Interviewer: The target is a bacterial CBS domain-containing protein. The surface in question is a greasy patch built from several helices, with charged residues around its rim and a flexible tail at one edge. A 67-residue minibinder made of helices lies across it.
Target sequence: MFARDFMDTRFHTLFPQQSIAEAVSAFQKASQREGKKIFGMMVTDGDDRLVGILSMTDILNYVQPKHVAIFGEMEDLDPAEVYRDRLATIRSILVDDIMTTEVVTVRPDTHLMVIAEIMIKKHIRRLPVVADRTVVGIVYVSDVFYRLMSMFSPDMG
Starting binder sequence: SALAAAVGNPRKRRAVLDHYARLLRAYPGVTERHLRNGDEEAMPVIEGVLRLILKLDGETRRELAAQ

Backbone model:
Amino acid sequence: MFARDFMDTRFHTLFPQQSIAEAVSAFQKASQREGKKIFGMMVTDGDDRLVGILSMTDILNYVQPKHVAIFGEMEDLDPAEVYRDRLATIRSILVDDIMTTEVVTVRPDTHLMVIAEIMIKKHIRRLPVVADRTVVGIVYVSDVFYRLMSMFSPDMG
Amino acid sequence: SALAAAVGNPRKRRAVLDHYARLLRAYPGVTERHLRNGDEEAMPVIEGVLRLILKLDGETRRELAAQ
């Protein structure tokens, strides 16, 4: 069983030139449409080529100042003003500015057991499936789990 | 349950996998869609079971891979 046999071909994407506000809106809209929380999307160019991944964690890490920078040598700074300044900057930040560009991917002919090993060893819950640089699907760790458990046939007793 | 104990105990790995496979068959309401909807309470179980499968002996892993 290979990635092409169980990948999701209905995937959501962002473009590098979209703002982070547009990306958050896209996460919310996709979550409503799918009936589940969407925390990350592939970033593609105009030819459906994978150029990155943006997660909600990437956004949160960017906008949240580090405690050492706020409370260490800068104790006289007002934390509310620092957070306000970073939130105001979000309008100008593009997906391209903060997305992850070194993306682990698999091919349509990657075997299910290889996918499971990659996901566990690299702590990845979602793997883009790429053929000739084009995104053709996505594999979720839950799909890998479901498929492996469906193939696992214990004795009845 | 027995999942955390089985990760550290090679002798129990197959028995725990058989237990979870039997539970999933007995409760067919656990669907692919439910698991994909980002139930974070399910993620430790999913990852734990995958770790157990990856720690099975080479013969058992080849049998799974052939399917």
What holds the two together at the outset?

Designer: Mostly oily side chains. On the binder's helix 4, Ile46, Val49, Leu50, Ile53 and Leu54 cover the target's Ile120, Val141, Phe145, Leu148 and Met149. Helix 2 lies over the target's Phe152 and its tail, around Pro154. Charged pairs frame this core: the binder's Glu40 and Glu47 with the target's Arg125, and the binder's Arg36 with the target's Asp8 and Asp143. The structures are computed, as are the outcomes: each effect we discuss rests on how a structure prediction model scores the interface, and nothing here is measured.

Interviewer: Start with Arg36, on the binder's helix 3. What does R36Q do?

Designer: It is predicted to bind about as tightly as the starting design, which stays the current lead. Arg36 forms salt bridges with the target's Asp8 and Asp143 and lies against Tyr140. Gln36 gives those up and only grazes the target's Lys36 and Ser142. Arginine also sits near that lysine, a like charge, so losing it may bring some relief along with the cost.

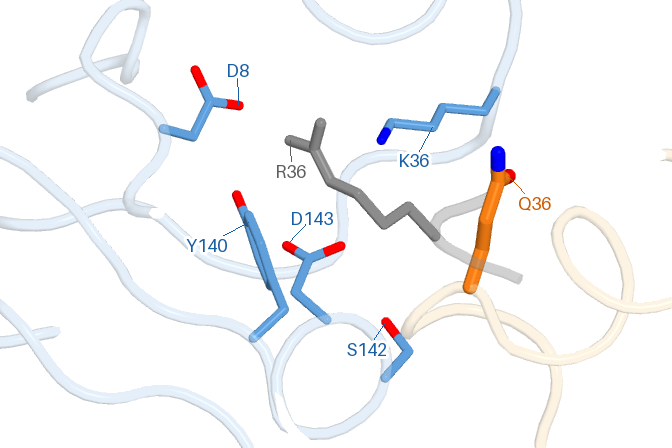
Close-up of R36Q, with the old side chain gray, the new one orange, and the target's Asp8, Lys36, Tyr140, Ser142 and Asp143 blue. Each close-up shows one of several predicted models, with close polar atoms joined by dashes; the text follows the consensus of the predictions, so the two can differ.

Interviewer: Next is R51K, on helix 4, again made on the starting design.

Designer: No real change in predicted binding, so the mutation is not carried forward. Arg51 rests against the target's Ile120, and Lys51 does the same. Both are long and positively charged, which probably explains why the swap is so quiet.

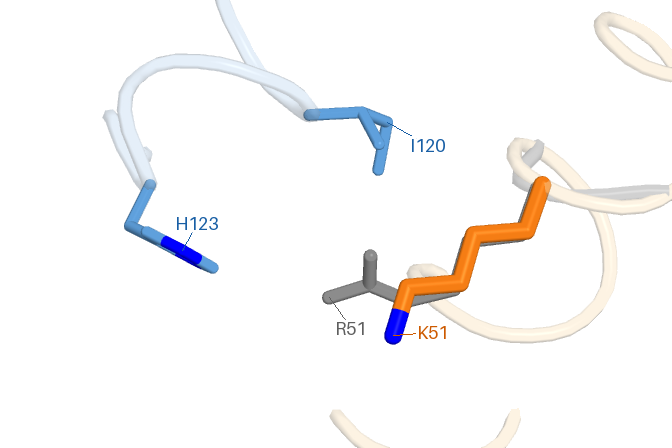
Close-up of R51K beside the target's Ile120 and His123.

Interviewer: Three residues further along helix 4 is Leu54. What happens with L54M?

Designer: The prediction puts it level with the current lead, which remains the starting design. Leu54 packs against the target's Glu117 and Ile120; Met54 shifts to Ala116 and Glu117. Methionine is also sizeable and oily, so it can plausibly fill much the same space.

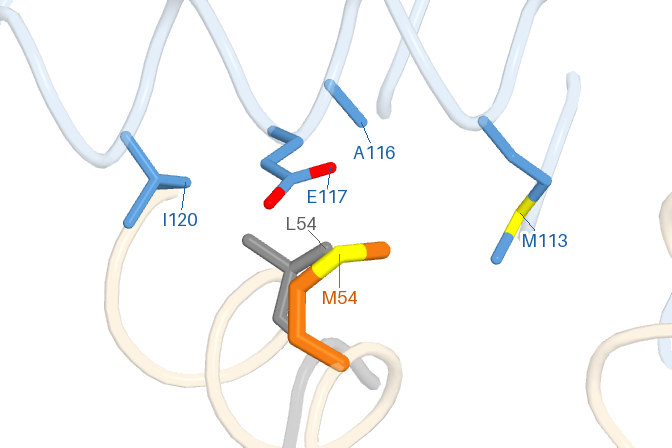
Close-up of L54M with the target's Met113, Ala116, Glu117 and Ile120.

Interviewer: Back on helix 3, Asn37 lies close to the target's Lys36 without much of a contact. How does N37E fare?

Designer: Its predicted binding is essentially unchanged, and the starting design still leads. The contacts do grow: Glu37 forms a salt bridge with the target's Arg126 and lies against Tyr140. Opposite charges suit each other there, but the model sees no net benefit. The contacts alone don't say why.

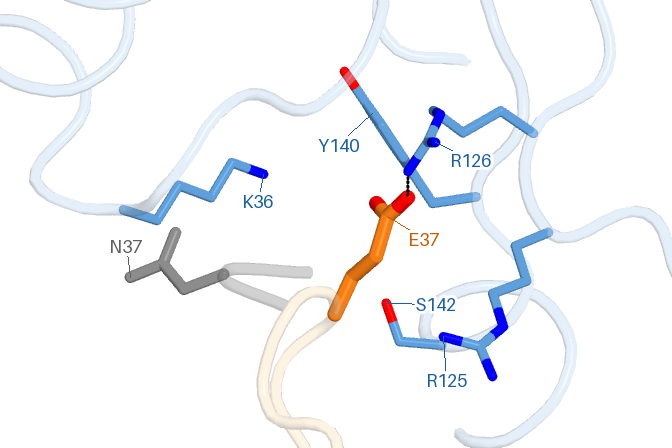
Close-up of N37E, the old binder laid onto the new pose, with the target's Lys36, Arg125, Arg126, Tyr140 and Ser142.

Interviewer: Leu54 again, this time cut down: L54A.

Designer: This variant is predicted to bind more weakly, so leucine stays. Leu54 covers the target's Glu117 and Ile120, whereas with Ala54 the model offers no placement reliable enough to read contacts from. Alanine is probably too small to fill the space that leucine and methionine both can.

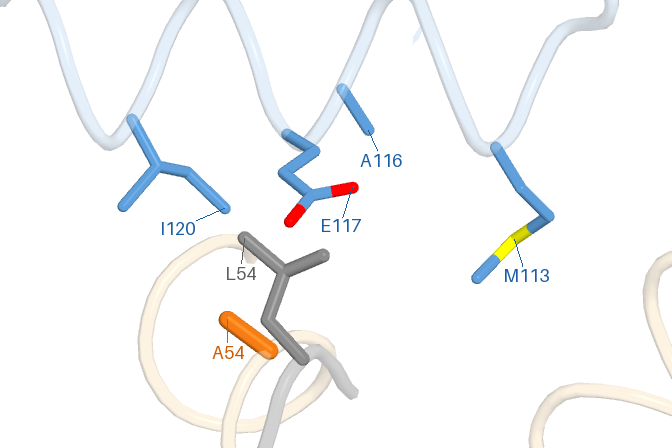
Close-up of L54A with the target's Met113, Ala116, Glu117 and Ile120.

Interviewer: What about E40A, at the start of helix 4?

Designer: It comes out equal to the current lead in predicted binding, and the starting design is kept. Glu40 makes a salt bridge with the target's Arg125, while Ala40 has no lasting contact with the target. The binder's Glu47 also pairs with Arg125, which may be why losing one partner costs so little.

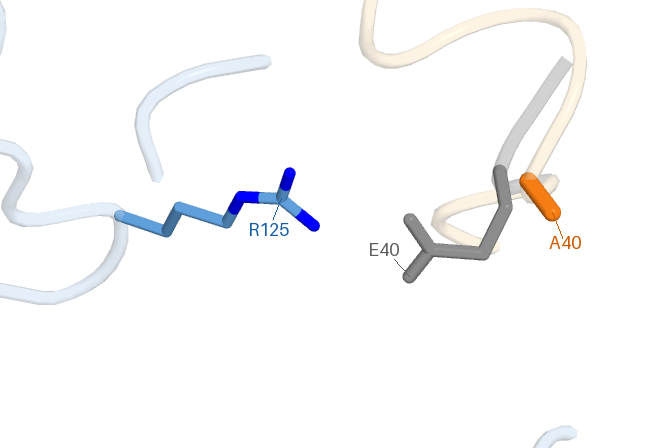
Close-up of E40A beside the target's Arg125.

Interviewer: And L64F, near the far end of helix 4?

Designer: Predicted binding holds steady, with no gain to carry forward. Leu64 touches the target's Phe152; Phe64 keeps that contact and adds Leu148. A larger aromatic ring is at home among oily residues, yet the extra contact brings no predicted advantage.

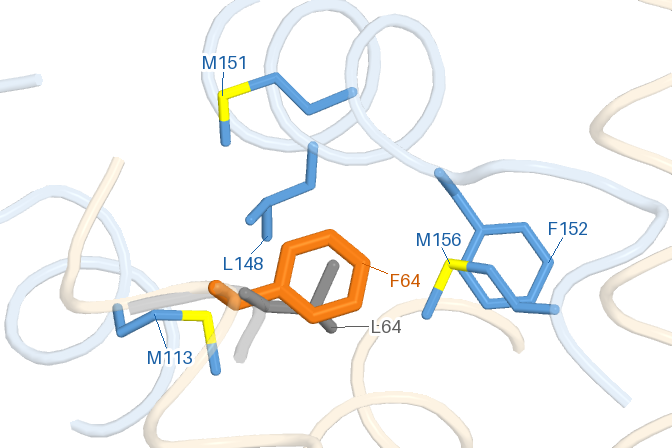
Close-up of L64F with the target's Met113, Leu148, Met151, Phe152 and Met156.

Interviewer: Glu32, on helix 3, is an acid near the target's own Asp143. What does E32Y do?

Designer: The model rates it on a par with the current lead, still the starting design. Glu32 faces a like charge in Asp143. Tyr32 removes that clash, forms a hydrogen bond with Asp143 and lies against the target's Tyr146. On paper the chemistry looks friendlier, but the prediction doesn't reward it, and the contacts don't explain why.

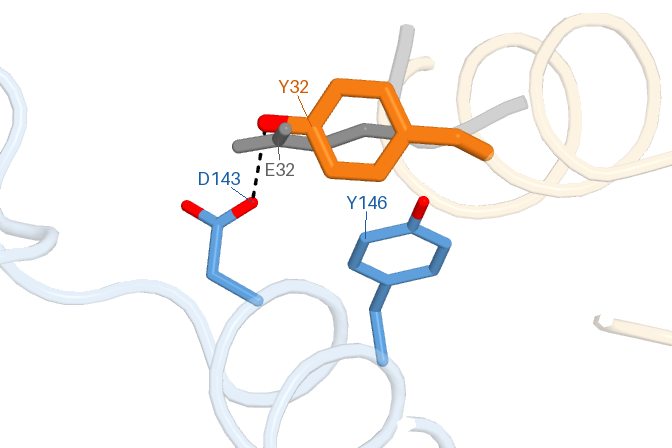
Close-up of E32Y beside the target's Asp143 and Tyr146.

Interviewer: Now helix 2, where Asp18 sits against the target's tail. How about D18N?

Designer: This variant is predicted to bind more tightly, and it becomes the current lead. Asn18 rests on the target's Pro154 just as Asp18 does, so the direct contact hardly changes. Nearby, the binder's Arg14 leaves Phe152 and hydrogen-bonds to the backbone of Met156, Leu64 reaches Met156, and Arg25 lets go of Pro154. One possible reason is that an uncharged side chain sits more easily against proline than a charged one.

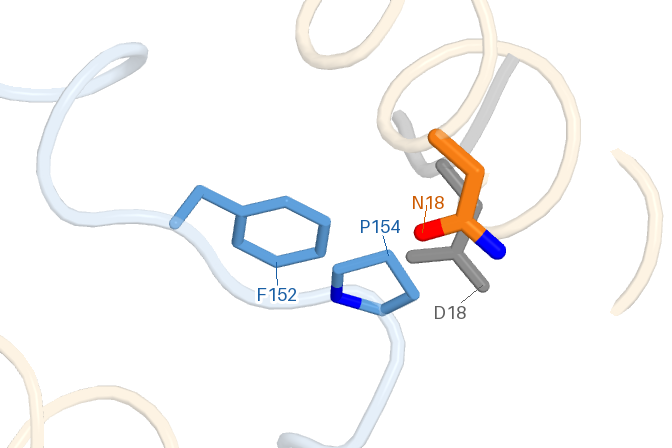
Close-up of D18N with the target's Phe152 and Pro154.

Interviewer: On top of D18N, then, what does E63D do on helix 4?

Designer: It makes no difference to predicted binding, so D18N alone remains the lead. Glu63 only brushes the target's Met156 and Gly157, and the shorter Asp63 has no steady contact at all. Helix 2 gains some contacts with the tail: Asn18 hydrogen-bonds to the backbone of Pro154, Arg25 to that of Ser150, and Arg22 packs against Pro154. None of this shifts the result.

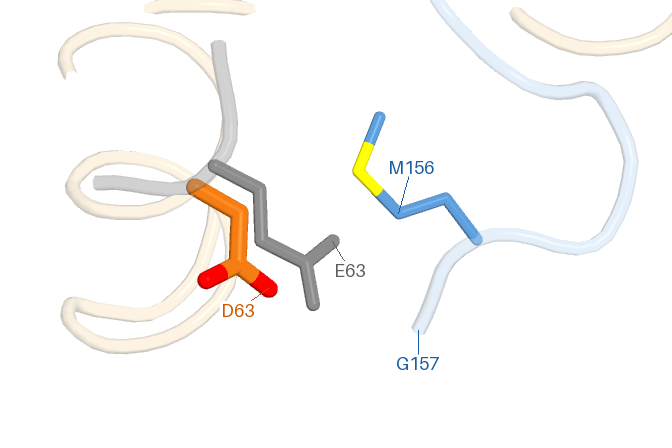
Close-up of E63D beside the target's Met156 and Gly157.

Interviewer: Glu47 is the other acid facing the target's Arg125. What about E47T?

Designer: Again the prediction is a tie, and Glu47 stays in the lead. Glu47 lies against the target's Ile120 and makes a salt bridge with Arg125. Thr47 keeps the first contact and loses the second. The binder's Glu40 is still there to answer Arg125, which may cushion the loss.

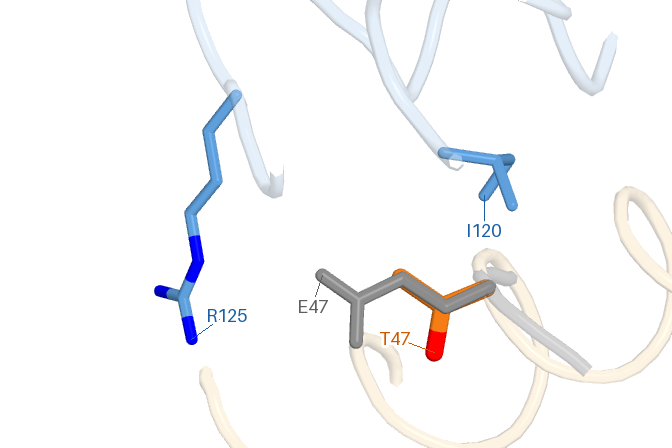
Close-up of E47T with the target's Ile120 and Arg125.

Interviewer: Return to Arg36, now in the D18N background. What happens with R36D?

Designer: It is predicted to bind more weakly than the current lead, so it is dropped. In this lead Arg36 forms a salt bridge with the target's Asp143. With Asp36, the model finds no dependable arrangement of the side chain against the target. An acid here would probably be repelled by Asp143.

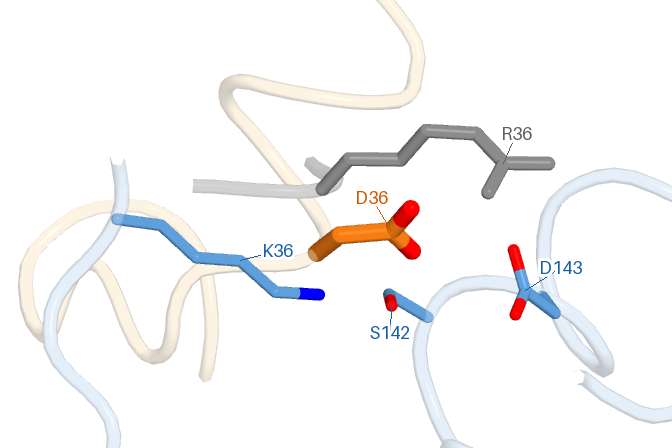
Close-up of R36D, the variant laid onto the earlier design's pose, with the target's Lys36, Ser142 and Asp143.

Interviewer: And if the positive charge is kept, as in R36K?

Designer: Predicted binding stays where it is, and arginine is retained. Lys36 loses the salt bridge with Asp143 and just skims the target's own Lys36, while the binder's Arg25 picks up Pro154. Glutamine is also tolerated here, so the salt bridge itself seems dispensable.

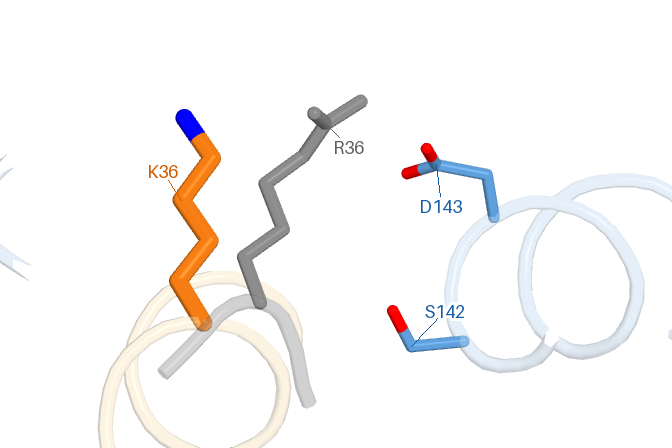
Close-up of R36K beside the target's Ser142 and Asp143.

Interviewer: The same position once more, with a longer acid: R36E.

Designer: The model expects weaker binding, and the current lead stands. Arg36's salt bridge with the target's Asp143 is gone, and Glu36 has no placement that can be trusted. As with aspartate, the likely problem is one negative charge facing another; the extra length doesn't rescue it.

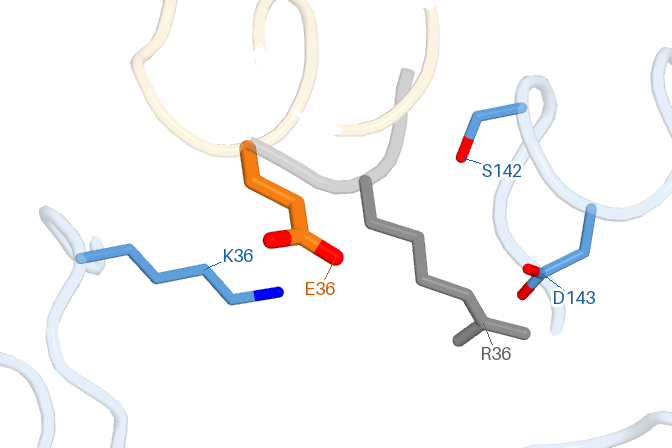
Close-up of R36E with the target's Lys36, Ser142 and Asp143.

Interviewer: Two residues earlier on helix 3 is His34, which has no steady contact with the target. What does H34S do?

Designer: It is predicted to bind much more tightly, and it joins D18N in the new current lead. Ser34 doesn't touch the target either. What changes is the whole pose: the binder's Leu3, on helix 1, now packs against the target's Met113, Leu148 and Met151. In exchange, Arg14 loses its hydrogen bond to the Met156 backbone, Leu17 leaves Phe152 and Leu24 leaves Tyr146. The new oily contacts fit a stronger interface, but nothing at position 34 explains why the binder moves.

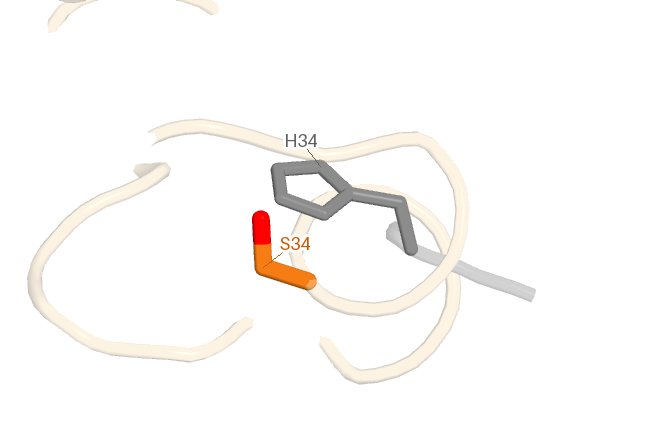
Close-up of H34S, where no target residue is close enough to be drawn.

Interviewer: Its neighbour Arg33 sits near the target's Gly35. With both mutations in place, what about R33L?

Designer: This one is predicted to bind far more weakly, so Arg33 stays. Arg33 barely meets Gly35, and Leu33 has no steady contact. The pose shifts again: Leu3 loses Met113, Leu148 and Met151, while Leu17 regains Phe152, and Asn18 and Ala21 settle on Pro154. Losing the helix 1 contacts fits the weaker prediction, but the contacts at position 33 don't reveal the trigger.

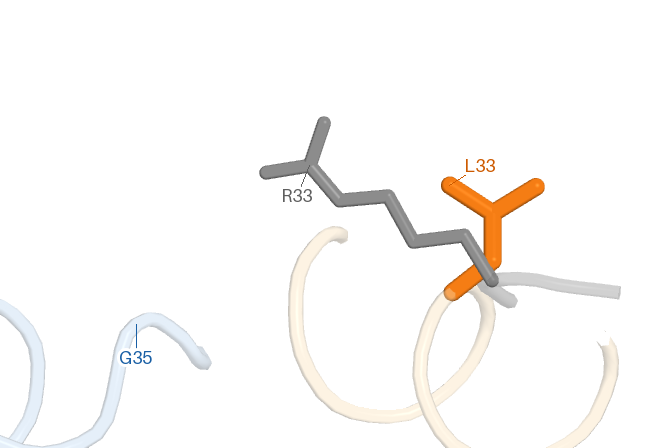
Close-up of R33L beside the target's Gly35.

Interviewer: Which design is the overall best, then?

Designer: The one carrying D18N and H34S together. It is predicted to bind much more tightly than the starting design, with a confidently modelled interface.
Final binder sequence: SALAAAVGNPRKRRAVLNHYARLLRAYPGVTERSLRNGDEEAMPVIEGVLRLILKLDGETRRELAAQ

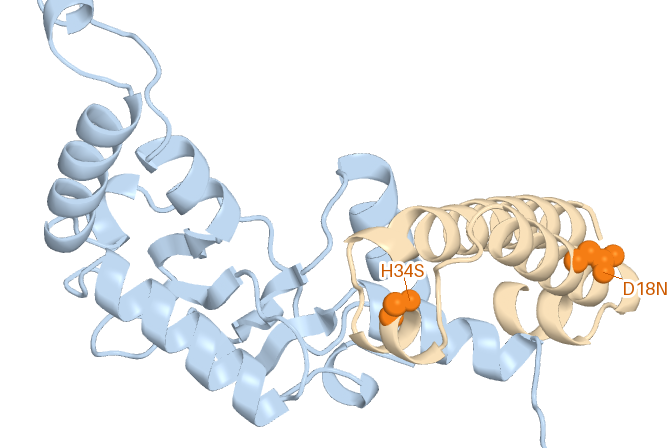
The whole final complex, target pale blue and binder pale orange, with the side chains that differ from the start as orange spheres.

Interviewer: So what does this target want from a binder?

Designer: The predictions favor a broad oily face. In the final model, Leu3 and Val7 on helix 1 join Val16 and Tyr20 on helix 2, Leu35 on helix 3, and Met43, Ile46, Val49, Leu50, Ile53 and Leu54 on helix 4. Together they cover the target's Met113, Ile120, Val141, Phe145, Leu148, Met149, Met151 and Phe152. Of these binder positions, only 54 is tested directly: it wants a sizeable oily side chain, since leucine and methionine do equally well and alanine does worse.

Around the rim, charge matters more than any single salt bridge. Position 36 accepts arginine, lysine or glutamine, but the predictions disfavor aspartate and glutamate there, probably because the target's Asp143 is close. Glu40 and Glu47 both suit the target's Arg125, and either can be replaced alone without a predicted loss. Replacing both at once is untested.

Position 18 favors asparagine over aspartate, though that comparison comes from the earlier pose, and Asn18 no longer has a clear contact in the final one. Positions 33 and 34 call for care. Arginine at 33 and serine at 34 go with the pose that brings Leu3 into play, yet neither side chain explains it through its own contacts. The predictions therefore favor keeping both, avoiding leucine at 33, and checking the whole pose after any change there, even one that seems not to touch the target.